# Design review: a minibinder against a Bacillales Holliday junction resolvase

A phenylalanine projects from a helix of this Holliday junction resolvase from Bacillales, and the starting minibinder gathers its second and third helices around the ring. The binder's first helix lies against neighboring target loops.

Target sequence: MSKRTLEFDIPLEPVAQGRPIFSKFGGARDPEKSKKYKDQIKQMLRFNKPDKPLEGPLLVDLTFYREIPSTFSKKKRAAALAGRLLPTQRPDVDNYAKAILDSISGNLYQDDSQVTELRCRKRYSEYLHTHVIIRELQDSKPEQIALEI

Starting binder, 71 residues: MSRDDRFDGRQVPPRAYHELRRRLRFLPDAYDSIILLLHMYLRSRDEEVKREIAEEMARQLREQLERERRQ

Here is the predicted structure of the unmutated complex.
């Protein structure tokens, strides 16, 4: 059976995982913004899922496209759009990834433990979104490992 | 170069959703879920999927209108 790759865009402004809110009654919950973001992603997945959950070890590759600060000069904005300037302000890329993994786990695949490789990056764009690639990994094929010597 | 660059086989960014949000910015935030469903409806090429999305939009709209009546 051939290995599958899912590739799609989440057209929402990226929202990093926020710190949990604790009630005096011992419950922990996501901040409203994080919860809304994850709920919207799950809604998208409901209508765009594979015939069966992705299986085996997975590669997850995420690109977060965030807003260019309005305080950037025209020259600095042009560099950001060209990819020559990369975002180094908060939110952290791992917190962006956490929100996505929480949203897709149990929906596209059974559990995050299947993710054996995670690749993440932040970029600037005029169009705020997240590009997602999820690929079923496989053991190397003998011919492909031979270094094509 | 890296394999990441190859998977960046750049699809058109989701400009359609951003334009839809801009045109519908007069709606309260309570409608954000419905607007996302509308976007998905417009993009879908599968008539059965489109019908399912439309049914969910109708359900959410009825619930939202019911909440507004109770306030």

All structures and effects described here come from computation, and none has been measured. Each mutant is built on the baseline, the best design up to that point, and compared with it.

## The N-terminal loop and the polar side of helix 2

The first mutant carries V12Y in the binder's N-terminal loop, where the valine only grazes target D9. What V12Y does, basically, is boost predicted binding, and the mutant becomes the baseline. The tyrosine rests against target M44 and N48, while binder F7 gains contact with target K49 and P50, and the backbone of binder D8 hydrogen-bonds to target N48. The larger ring probably reaches a surface that valine cannot, helping to seat the loop.

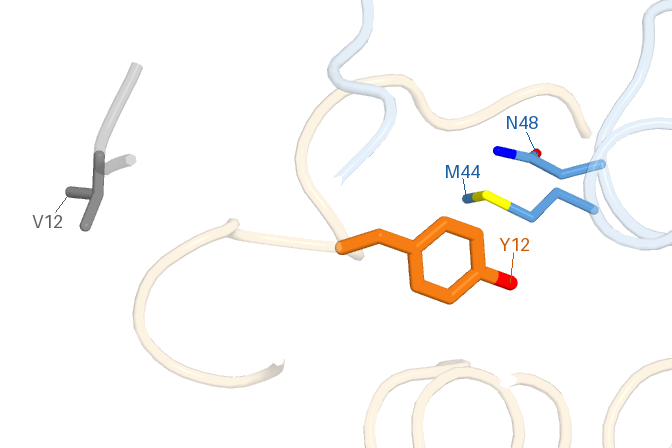
V12Y near target M44 and N48, with the old binder laid onto the new pose, the old side chain gray, the new one orange and target residues blue. Each close-up shows one of several predicted models, with close polar atoms joined by dashes; a bond that most other predictions lack is treated as absent in the text.

S33N replaces a helix 2 serine that hydrogen-bonds to target Q43 through both backbone and side chain. The expected effect is that binding gets neither stronger nor weaker, so the baseline stands. Asparagine keeps only the backbone bond, which suggests that the serine hydroxyl adds little.

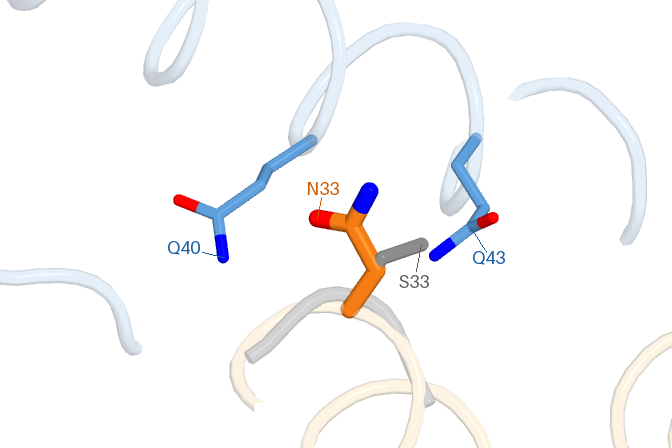
S33N beside target Q40 and Q43.

Y12L/D32N changes the tyrosine lying on target M44 and N48, along with a helix 2 aspartate that forms a salt bridge with target K36. Swap in this pair and the design ends up a weaker binder in the prediction, so neither is kept. Leucine reaches target M44 but not N48, and asparagine gives up the salt bridge and merely brushes target Q40. Either loss could be responsible, and a new backbone bond between binder G9 and target E7 does not appear to compensate.

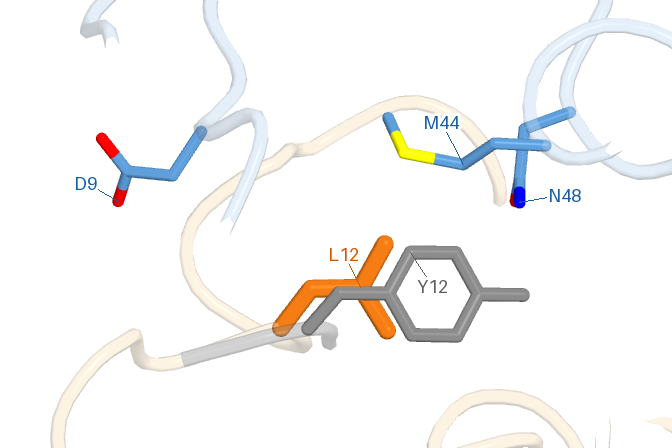
Y12L with target D9, M44 and N48.

## Helices 1 and 3

H18M/E52F alters two helices. Binder H18 lies against target Y127 and L128 and hydrogen-bonds to the latter's backbone, while binder E52 leans on target F47. What the pair does is sharply reduce predicted binding, and it is dropped. Methionine contacts target E126 and Y127 without the hydrogen bond, and the new phenylalanine remains on target F47. This mutant alone cannot show which change matters.

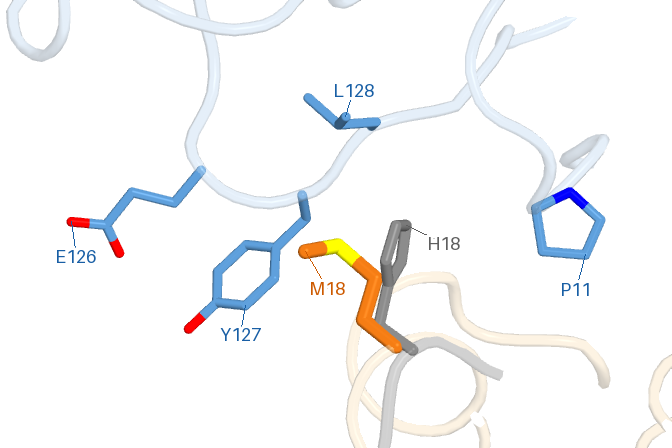
H18M among target P11, E126, Y127 and L128.

E52F by itself replaces the glutamate on target F47 and leaves the histidine in place. The computed effect is that binding gets much weaker, and the baseline is retained. E52F is thus enough for a large loss, leaving the effect of H18M unknown. The new ring still touches target F47, and the small shifts in hydrogen bonding at target N48 offer no clear explanation. Possibly the glutamate's negative charge suits a region that includes target R46 and K49.

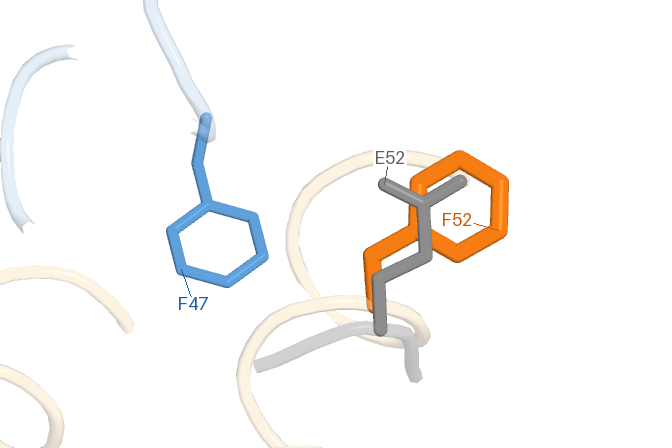
E52F next to target F47.

## The N-terminal loop with helices 1 and 2

F7T replaces a loop phenylalanine nestled among target L6, F8, N48, K49 and P50. With threonine swapped in, the design is predicted to bind much like the baseline, which stays. Threonine makes no lasting contact with the target, although binder Y12 gains a hydrogen bond to target N48. The contacts do not explain why losing so much packing costs so little.

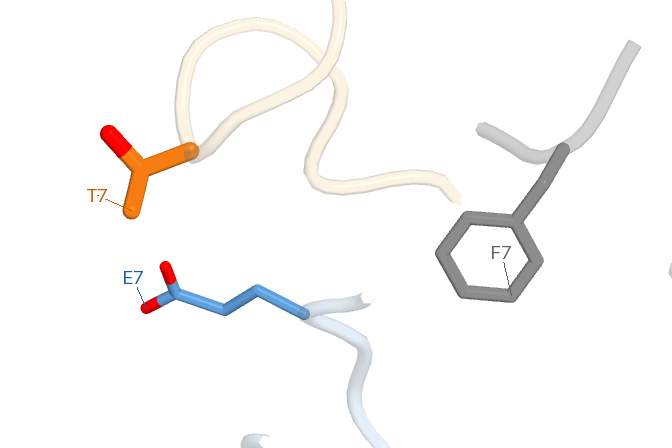
F7T near target E7, with the old binder superimposed on the new pose.

R15L/Y17P falls in helix 1, where the arginine touches and hydrogen-bonds to target Y127 and the tyrosine covers target P11 and L12. What these replacements do is cut predicted binding severely, and both are discarded. The mutant cannot be placed reliably on the target, so its contacts are unknown. Proline lacks a backbone amide hydrogen and may distort the helix, while leucine cannot make arginine's side-chain hydrogen bond, but the two effects are not separated.

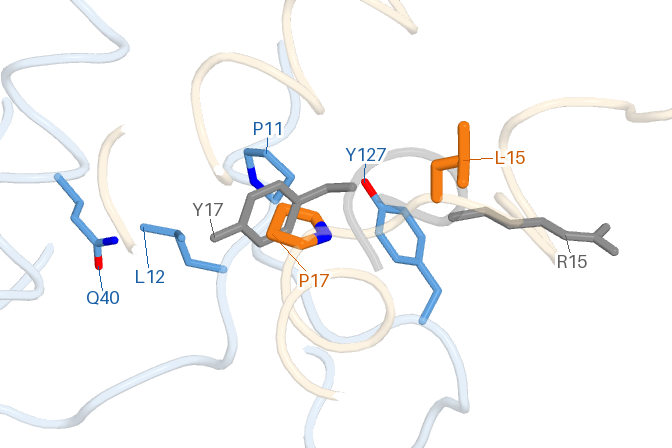
R15L/Y17P with target P11, L12, Q40 and Y127.

D5N/L36F changes a loop aspartate touching target D51 and a helix 2 leucine set against target L12, Q40 and M44. The expected effect is that binding gets far weaker, so the pair is set aside. Asparagine has no stable partner. Phenylalanine keeps the leucine's neighbors and adds target P11, but binder S33 loses its backbone bond to target Q43. The bulkier ring may displace helix 2, though D5N could also contribute.

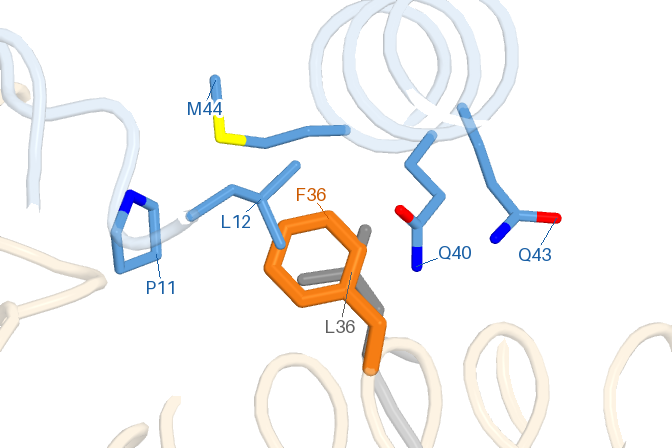
L36F among target P11, L12, Q40, Q43 and M44.

R6N/F7N replaces an arginine that skims target N48 and D51, together with the phenylalanine on target L6, F8 and N48 through P50. Swap in both asparagines and modelled binding ends up about level with the baseline, which is unchanged. Neither new residue holds a steady contact. As with F7T, the inference is that these loop side chains supply little net benefit.

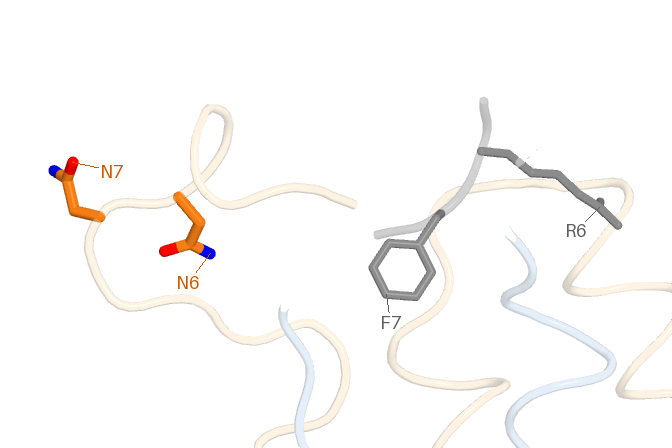
R6N/F7N, with the old binder overlaid on the new pose and no target residue near enough to draw.

S33A removes the hydroxyl from the helix 2 serine bonded to target Q43. What it does, basically, is leave predicted binding as it was, and serine stays. Alanine loses the bonds to target Q43 and only grazes Q40. Elsewhere, binder H18 gains a bond to the backbone of target P11, and binder M40 loses touch with target F47. The serine's bonds appear dispensable.

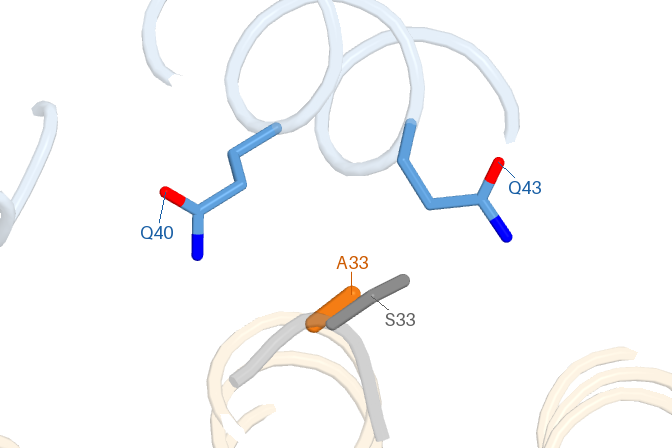
S33A beside target Q40 and Q43.

R6L/L36F changes the loop arginine loosely touching target N48 and D51, and the leucine on target L12, Q40 and M44. The predicted effect is much weaker binding, and neither replacement is kept. The new leucine meets target L6, K49 and P50, while binder F7 loses the latter two. Binder F36 again adds target P11. L36F is common to two large losses, which makes crowding at that position a plausible cause, but it is never tested alone.

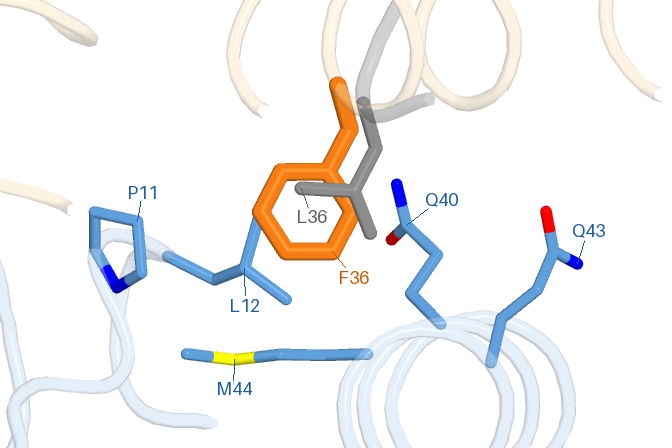
L36F with target P11, L12, Q40, Q43 and M44.

## The target's strand and the surface around its F47

Q11M/S33N replaces a loop glutamine hydrogen-bonded to target N48 and the serine bonded to target Q43. Swap in the pair and the design ends up a stronger predicted binder, so both pass into the baseline. Methionine lies against target F8 and N48, and its backbone pairs with that of target D9. Asparagine now bonds to target Q40. Near the N-terminus, binder S2 bonds to target D51 and binder R3 to the backbone of target P50.

Since S33N alone makes no clear difference, the gain points to Q11M, at least in this combination. A flexible, nonpolar side chain probably suits target F8 and helps hold the loop along the strand.

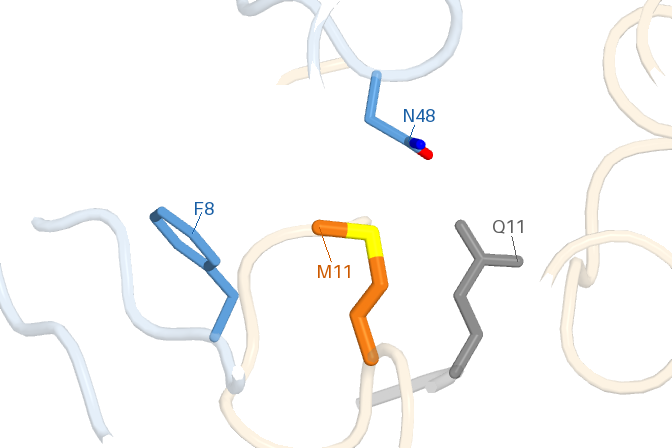
Q11M near target F8 and N48.

E56R reverses the charge of a helix 3 glutamate that touches target F47 and forms a salt bridge with target R46. What E56R does is greatly reduce computed binding, so the glutamate remains. Arginine contacts both target residues but puts positive charge beside R46, and the contacts just gained by binder S2 and R3 disappear. Turning attraction into repulsion is the likely cause.

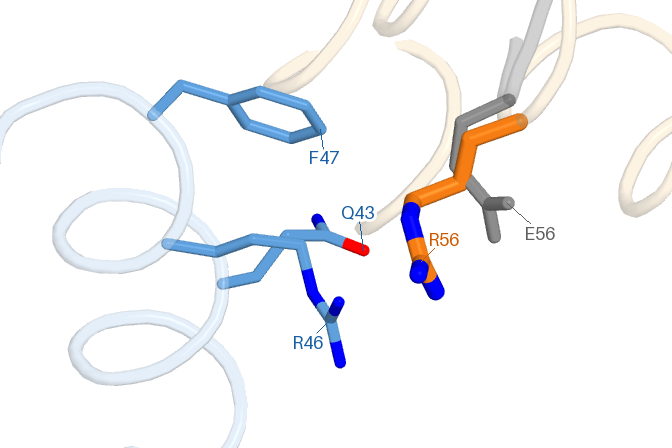
E56R with target Q43, R46 and F47.

Y12Q/V49A replaces the tyrosine, which now touches target P11, M44 and N48 and hydrogen-bonds to N48, and a helix 3 valine at the edge of target F47. The expected effect is that binding gets far weaker, and the mutant is dropped. Glutamine only brushes target D9, and alanine makes no lasting contact. Loss of the ring's packing would agree with the valine and leucine results at binder position 12, though V49A may share the cost.

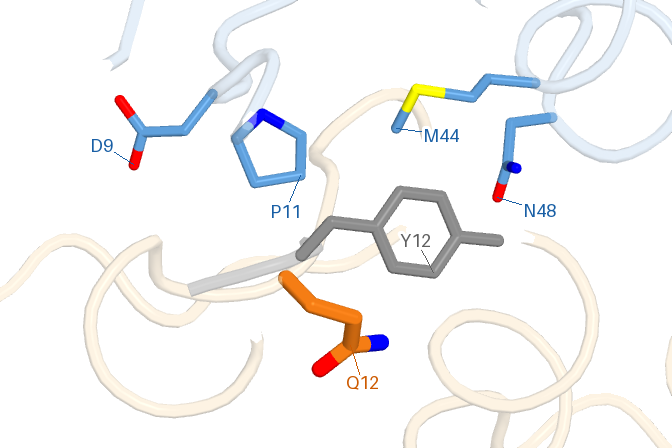
Y12Q among target D9, P11, M44 and N48.

G9E/Y17R changes a loop glycine whose backbone pairs with target E7, and the helix 1 tyrosine on target P11 and L12. With both swapped in, the design ends up a much weaker binder in the model, and the baseline holds. Glutamate loses the backbone pairing and makes only glancing contact with target E7 and F8. Arginine touches target P11 and bonds to its backbone, but leaves L12. The loop may need glycine's flexibility, or the nonpolar patch may need a ring, or both.

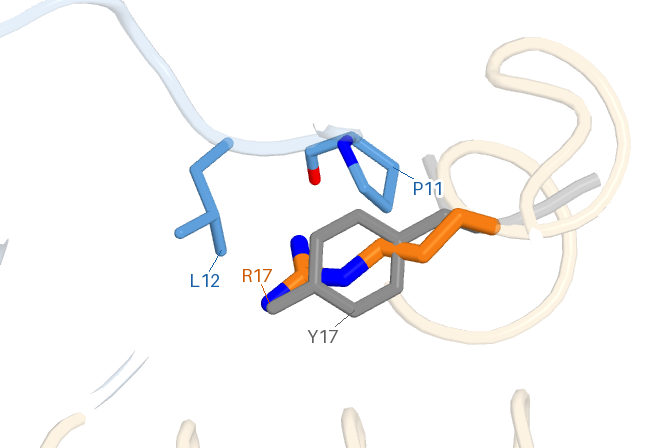
Y17R beside target P11 and L12.

E52K puts lysine in place of the helix 3 glutamate resting on target F47. What it does is reduce predicted binding steeply, and it is not adopted. Lysine still touches the ring, while the distant binder S2 and R3 lose contacts with target D51 and P50. Local packing explains neither this result nor E52F. Both remove a negative charge near a basic part of the target, so electrostatics is a reasonable inference, although binder E52 shows no salt bridge.

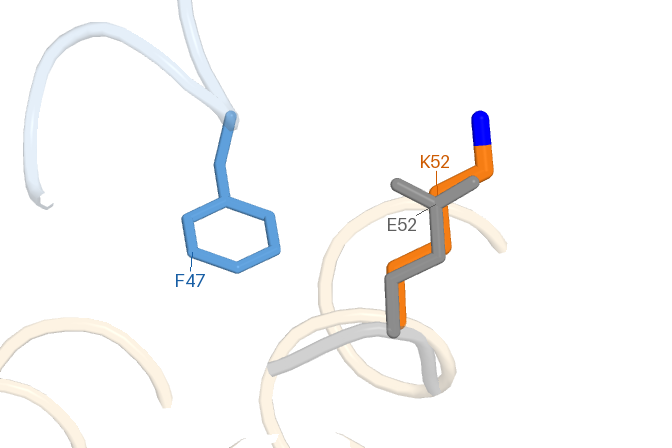
E52K next to target F47.

## The whole interface

The best design is V12Y/Q11M/S33N. It is predicted to bind far better than the starting binder, and its interface is modelled with confidence.

Final sequence: MSRDDRFDGRMYPPRAYHELRRRLRFLPDAYDNIILLLHMYLRSRDEEVKREIAEEMARQLREQLERERRQ

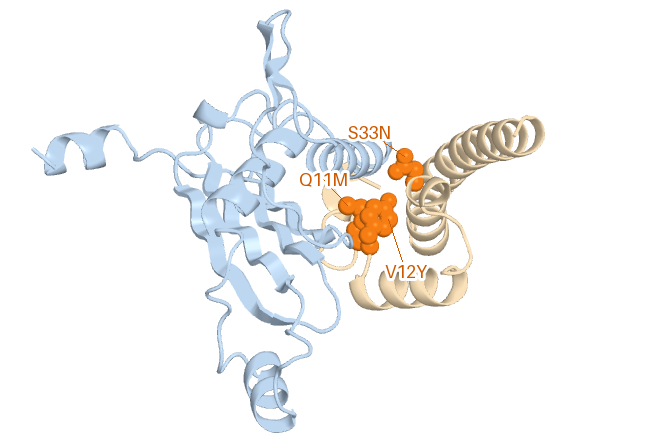
The final complex, with the target pale blue, the binder pale orange and the side chains that differ from the start as orange spheres.

The predictions favor a binder loop that follows the target's strand from E7 to D9. They prefer methionine at binder position 11, against target F8, and tyrosine at position 12, spanning target M44 and N48. On helix 3 they favor glutamates at positions 52 and 56, both beside target F47 and the latter paired with target R46. Binder L37, M40 and I53 complete the nonpolar surround of that ring, though none is tested.

Evidence from paired replacements, which is less certain, supports keeping binder L36 against target M44, binder Y17 on target P11 and L12, and the polar contacts of binder G9, R15 and D32. Binder positions 6, 7 and 33 tolerate the small side chains tried there. The predictions argue against phenylalanine or lysine at binder position 52 and arginine at 56 and, more tentatively, against extra bulk at 36, proline within helix 1 and a smaller side chain at 12.